# Side-chain substitutions in a minibinder against a Primorskyibacter lipocalin

The target was an apolipoprotein D and lipocalin family protein from Primorskyibacter.

Target sequence: MRKAIVWPLLLAGCIAAKPDKPTVSFRDTSVAISSSTRFDPQRFAGDWTRLADFGSPYTDAGCGTLRFTPLPDNKMALRSCGEGAGAAMQYAIAPFGRLEAEGTDPIWVLWIAEDFGTAVLGTPSGAFGWIVNRGPRIQPDRYNAAADLLEFNGYDSSRLKRRQ

Starting binder: MSDRRKRRRMLFLARELARNGTFAHLSPEERFDAVKSFLREYLARVFDADNPNRAKYFARAKRYLRALFEHGPDYEFDEEELEAADDDD

Predicted starting complex, target first:
């Protein structure tokens, strides 16, 4: 009767216990995360120098430039390392400056300055967080404000590493 | 750093966070409270603990934040109001 608790399919259920990869998060994920209503893909396009990060797996050795290229159909391409050597990732552009792709952490524009010269990028999982700028020089007050905006989103800015 | 410069940065953060994106799961009131809580912690971090004006500076920042949420992110705070004491319960 009811003990037909047959579970022939439950073999598949047991495989839900996947091997865990080490998870690295640089933010307190119990803090709510937000993103910018100011984002505009055309103004965001082009090259950004990564001035600070958390040394995550997404940090390319020897390359601190990110290039964003708007694509048709409300998409955005990202190339690391500033040249064609890196593989381009494609993202769908969601509202509020959120770049989404299957199988990888989304990129959220947590803040962008009114002049589109400095931005703060991160992700809900906290796997990375970046301060990016339209060039290698940033005013100290602007940098400190960017770090404060990472803190608002739960990142521990004392772990932030300046590259320049 | 002078108190004036610290206060200006706190008000800059209030404006930027009032303009920032939505926490998709928070009401407008909850967003106001999240930014207010951050500004309280910011003030505790950047002003000396024995600064006698900390409560006044927070009250002014809170009033500015309320105005930003009520009137929109382009609201500009009068500098004279910045210097006045306005302690709300």

All structures and binding effects described here were predicted by computation, not measured.

## The contacts around target Leu149 and Phe152

The first variant carried F38H in binder helix 2, where Phe38 lay against target Glu151 and Phe152. With F38H in place, the binder was predicted to fall far short of the starting sequence, which remained the working design. No reliable bound arrangement emerged. Histidine keeps a flat ring, but it is smaller and more polar, and probably made a poorer partner for target Phe152.

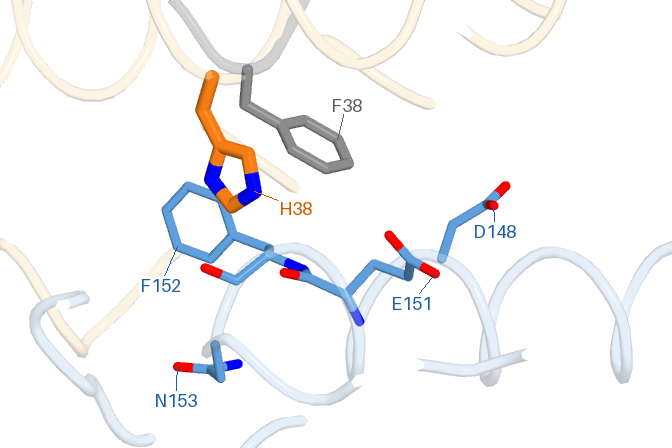
F38H, with the old side chain in gray, the new one in orange and target Asp148, Glu151, Phe152 and Asn153 in blue. Dashes in these pictures mark polar contacts in a single prediction; the text follows the consensus of the predictions, so the two can differ.

The next variant paired L17H in helix 1 with F23I in the following loop. Binder Leu17 had touched target Leu149 and Phe152, and binder Phe23 had reached target Ala32, Ile33, Ser34 and Phe152. The pair probably left the binder holding on far less tightly, according to the prediction. The complex could not be placed with confidence. A polar ring in a greasy site was a plausible cause, though either substitution could have contributed.

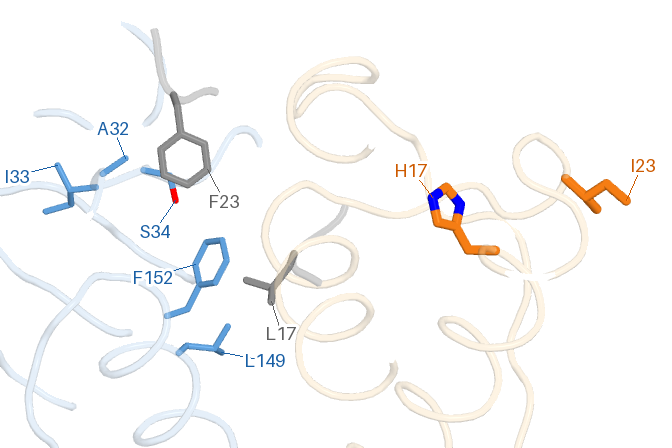
L17H and F23I beside target Ala32, Ile33, Ser34, Leu149 and Phe152.

## Helix 1 and the loop after it

L13Q and T22S changed binder Leu13, which rested on target Asp148 and Leu149, and binder Thr22, which met target Phe96. The modelled interaction suffered badly, and no dependable contacts could be read from it. Both substitutions reduce nonpolar surface, which may explain the loss, but their effects were not separated.

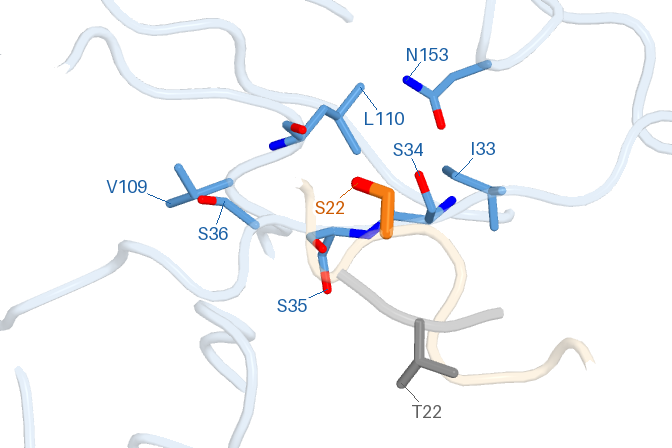
T22S near target Ile33, Ser34, Ser35 and Ser36.

L13V shortened the same leucine, while N20P replaced a loop asparagine that hydrogen-bonded to target Ser34. Benchmarked against the working design, this variant ranked far lower for predicted binding. Its position on the target was uncertain. Valine has less reach than leucine and suits helices less well, while proline restricts the backbone and cannot donate a hydrogen bond, so both were suspects.

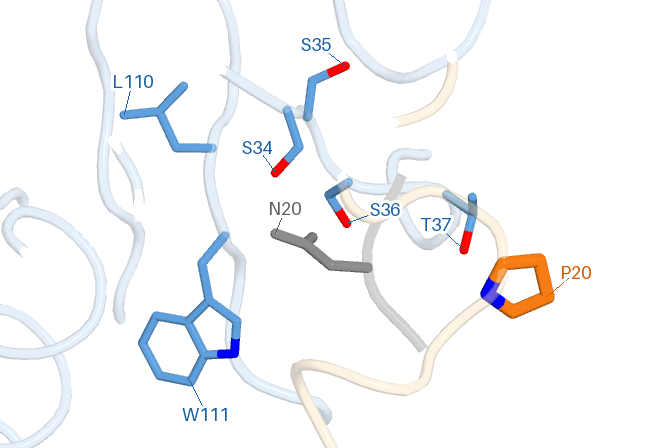
N20P with target Ser34, Ser35, Ser36, Thr37, Leu110 and Trp111.

R9L came together with L17A. Binder Arg9 had formed a salt bridge with target Asp141, and binder Leu17 had covered target Leu149 and Phe152. The computed interface was likely much worse than that of the working design. No convincing binding mode appeared, perhaps because a charge pair and a hydrophobic contact were given up at once.

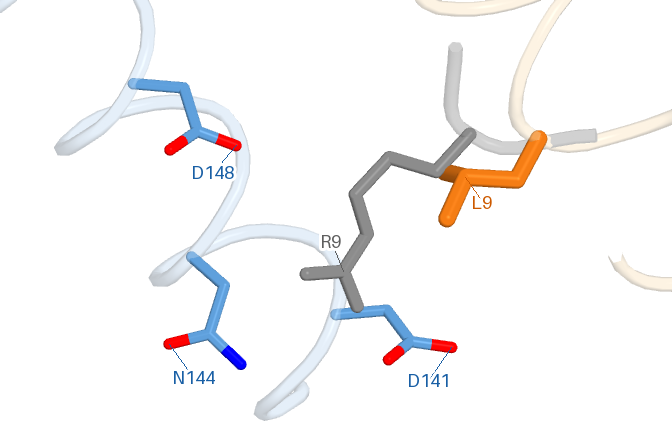
R9L facing target Asp141, Asn144 and Asp148.

## The two helices and their target partners

Y42A cut back a helix 2 tyrosine that leaned on target Asp148. With Y42A in place, the binder was predicted to underperform the working design by a wide margin. It had no well-defined placement, which suggested that a methyl group was too little to support this part of the interface.

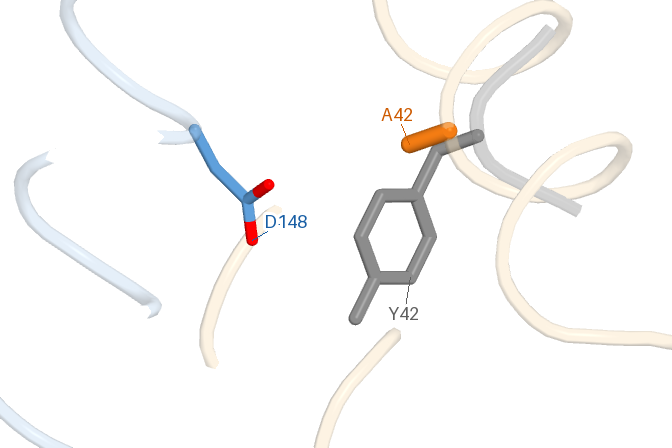
Y42A opposite target Asp148.

E16I and R19Q removed two charges from helix 1. Binder Glu16 had a salt bridge to target Arg38 and both hydrogen-bonded to and rested against target Trp111. Binder Arg19 had a backbone hydrogen bond to target Thr37 and a salt bridge to target Glu114, but sat near the like-charged target Arg38. Together the substitutions were expected to leave binding far weaker. No trustworthy complex resulted, so any relief of repulsion was presumably outweighed by the lost polar pairings.

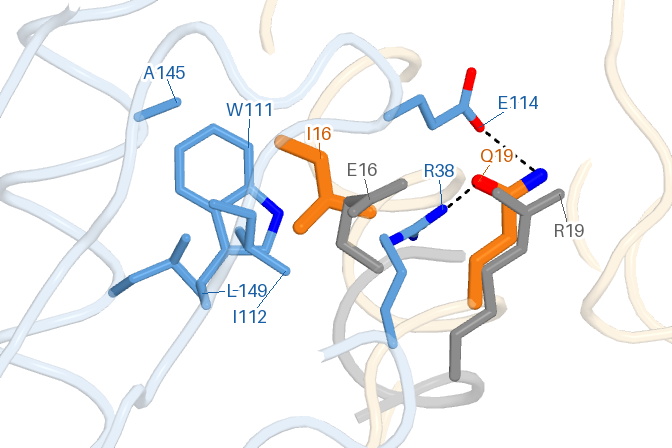
E16I and R19Q near target Arg38, Trp111, Ile112 and Glu114.

L17A was then tried alone, trimming the side chain that met target Leu149 and Phe152. The predicted interaction suffered heavily, with no settled binding geometry. This substitution was therefore damaging even without R9L, most likely because alanine could not fill the hydrophobic space that leucine had occupied.

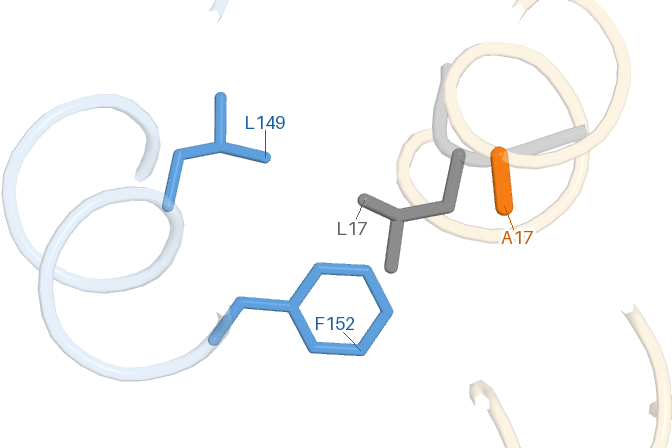
L17A next to target Leu149 and Phe152.

## The loop and helix 2

F23H and Y42I replaced two binder aromatics: Phe23, which contacted target Ala32, Ile33, Ser34 and Phe152, and Tyr42, which contacted target Asp148. Compared with the working design, this variant ranked far higher for predicted binding, and both substitutions were carried forward.

Binder His23 rested on target Ile33, and binder Ile42 only grazed target Asp148, so these contacts did not explain the gain. Histidine may suit a partly exposed loop, and isoleucine keeps nonpolar bulk that alanine lacked at position 42. Neither substitution was tested alone, so neither could take the credit.

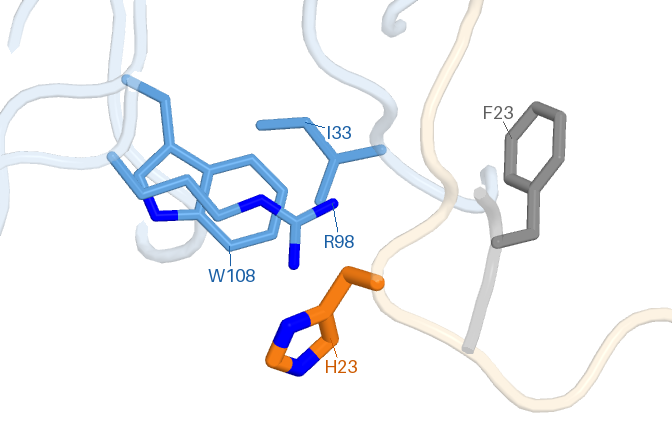
F23H with target Ile33, Arg98 and Trp108.

L17M and T22N were made on this new working design, in which binder Leu17 still met target Leu149 and Phe152, and binder Thr22 just brushed target Ile33, Ser34 and Arg98. The modelled interface came out far worse than that of the working design.

Binder Met17 kept the leucine's partners, while binder Asn22 lay against target Phe96 and made a backbone hydrogen bond to target Arg98. Elsewhere, binder Asn20 gained a hydrogen bond to the backbone of target Leu110, but binder Phe12 lost contact with target Ala145. The added loop bonds may have come at the price of a less well-seated helix 1.

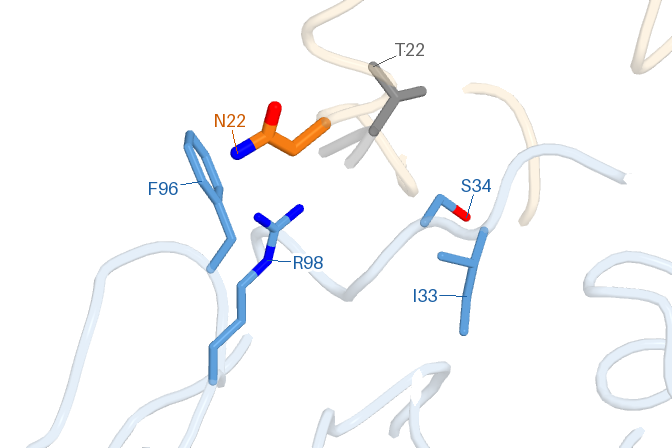
T22N among target Ile33, Ser34, Phe96 and Arg98.

F38L exchanged the helix 2 ring, now touching target Asp148, Glu151 and Phe152, for an aliphatic side chain. With leucine there, the binder fell far behind the working design in predicted binding. It could not be reliably positioned. Hydrophobicity alone was apparently insufficient, pointing to a need for the broad, flat face of phenylalanine.

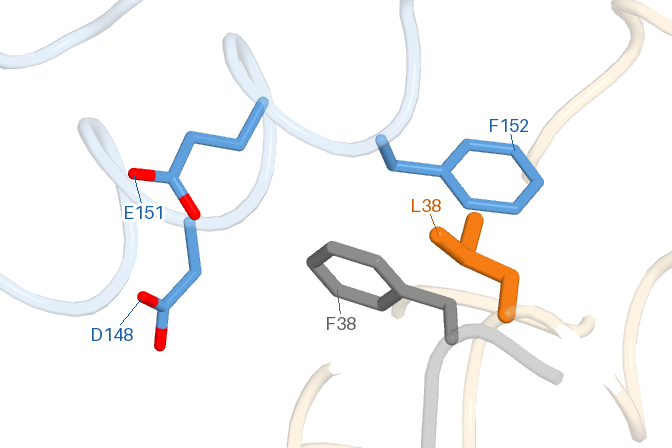
F38L against target Asp148, Glu151 and Phe152.

## The target helix from Asp148 to Phe152

R9F and R45H altered two salt bridges of the working design, from binder Arg9 to target Asp148 and from binder Arg45 to target Glu151. The computed interaction suffered greatly, and the bound orientation was unresolved. Phenylalanine is uncharged and histidine is short and mostly neutral, so the pair probably complemented this acidic helix poorly.

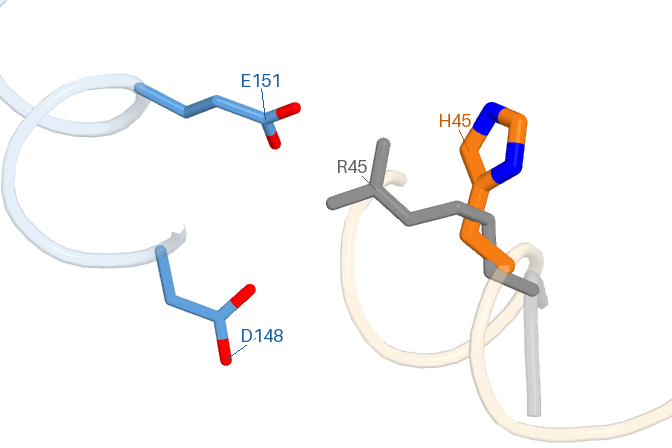
R45H near target Asp148 and Glu151.

L17K put a charged side chain where binder Leu17 touched target Leu149 and Phe152. Set against the working design, the variant ranked far lower for expected binding. No credible complex was found. Burying an ammonium group against nonpolar residues is costly, which would fit this result.

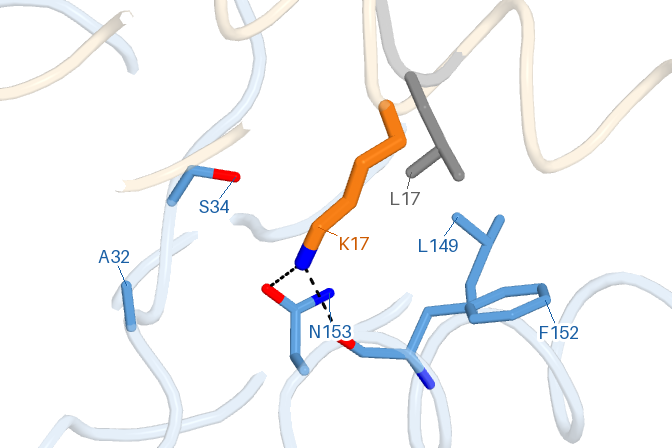
L17K with target Ala32, Ser34, Leu149, Phe152 and Asn153.

L26F enlarged a binder loop residue that touched target Ala32, and the accompanying F38I replaced the ring lying on target Asp148, Glu151 and Phe152. The predicted interface was much poorer than the working design's, with no clear placement. Given the earlier results at binder position 38, loss of the ring was the likelier cause, although crowding by binder Phe26 could not be excluded.

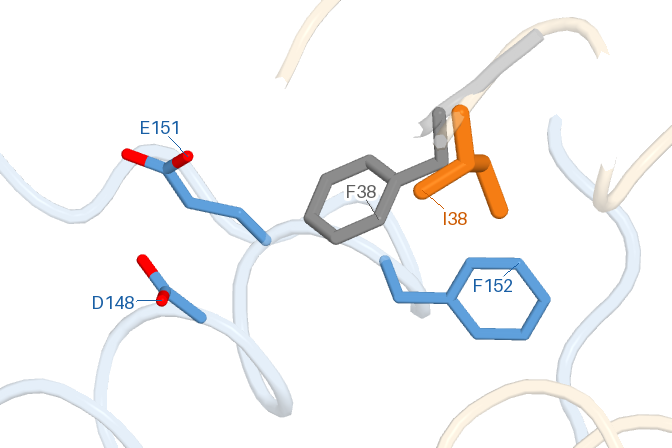
F38I beside target Asp148, Glu151 and Phe152.

## Positions on helices 4 and 2

E83L changed a glutamate in binder helix 4 that had no consistent contact with the target. With E83L in place, the binder was predicted to outperform the working design, and the substitution was kept. Binder Leu83 made no lasting target contact either, so direct contacts did not account for the improvement. An indirect effect through the binder's fold or net charge was possible.

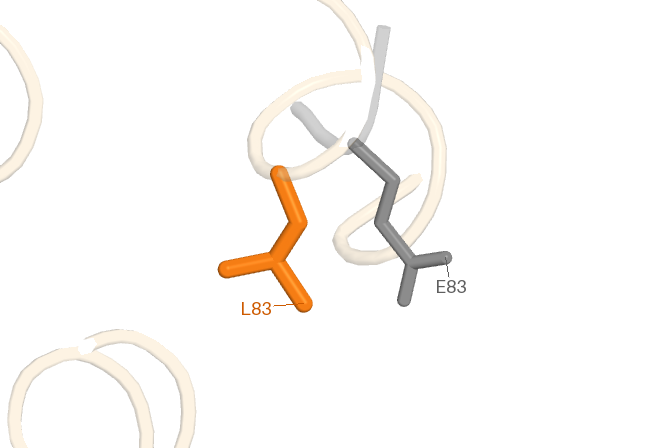
E83L, with no target residue near enough to be drawn.

S37R was added to that design, at a helix 2 serine that also lacked a regular target partner. It probably left modelled binding about as tight as before, and it was not retained. Binder Arg37 found no stable partner on the target, suggesting that extra positive charge did little by itself here.

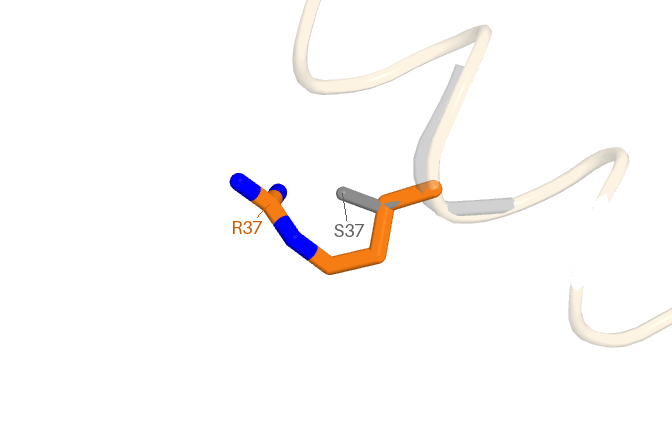
S37R, with no target residue within drawing range.

## The contacts around target Asp148

F38L was tried again, now alongside binder Leu83, with binder Phe38 still on target Asp148, Glu151 and Phe152. The predicted interaction suffered severely, and no secure binding mode emerged. The helix 4 change had apparently not made the ring dispensable.

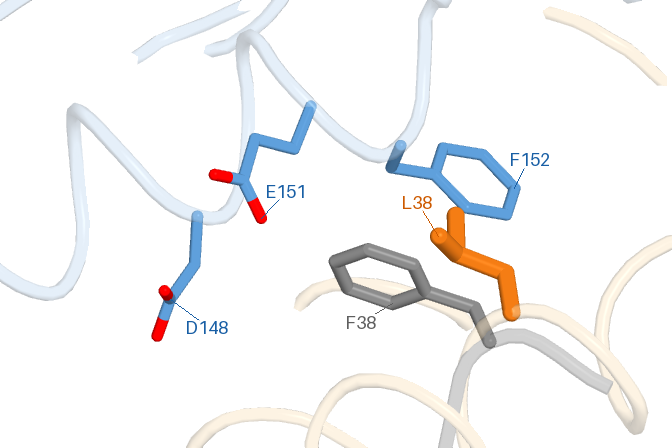
F38L and target Asp148, Glu151 and Phe152.

R9L with L13R in effect moved an arginine one turn along helix 1. Binder Arg9 had paired with target Asp148, and binder Leu13 had rested on target Asp148 and Leu149. Benchmarked against the working design, the variant ranked far lower for computed binding, and its contacts could not be assigned reliably. The two sites were probably not interchangeable, with charge suiting position 9 and nonpolar packing suiting position 13.

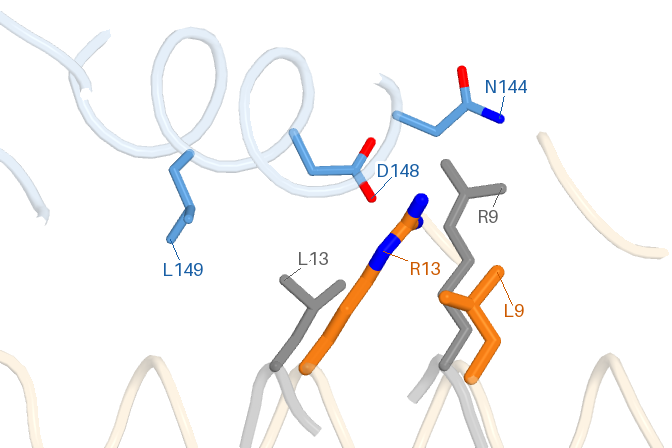
R9L and L13R near target Asn144, Asp148 and Leu149.

## The interface as a whole

The best design carried F23H, Y42I and E83L. It ranked far above the start for predicted binding, and its interface was modelled with confidence.

Final binder: MSDRRKRRRMLFLARELARNGTHAHLSPEERFDAVKSFLREILARVFDADNPNRAKYFARAKRYLRALFEHGPDYEFDEEELLAADDDD

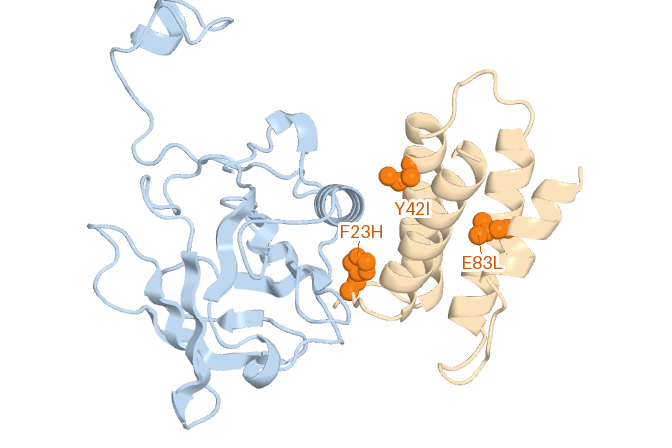
The final complex, with the target in pale blue, the binder in pale orange and the side chains from F23H, Y42I and E83L as orange spheres.

The predictions favored a hydrophobic center built around target Leu149 and Phe152, covered by binder Leu13, Leu17, Val35 and Phe38, with binder Phe12 nearby on target Ala145. Single substitutions gave the firmest support for leucine at binder position 17 and phenylalanine at 38. Histidine at 23 and isoleucine at 42 were favored as a pair. In the final model, the histidine reached target Ala32, Ile33, Ser34 and Phe152, and the isoleucine rested on target Asp148.

Around that center, the models favored complementary charges. Binder Arg5, Arg9 and Arg45 met the acidic row of target Asp141, Asp148 and Glu151, while binder Glu16 engaged target Arg38 and Trp111. Binder Asn20 and Thr22 added backbone hydrogen bonds to target Thr37 and Ser35. Evidence for these polar positions was less direct, since none was changed alone.

For this target, the predictions argued against shrinking the central leucines or making them polar, replacing binder Phe38 even with leucine, cutting binder position 42 down to alanine, and trading away the flanking salt bridges.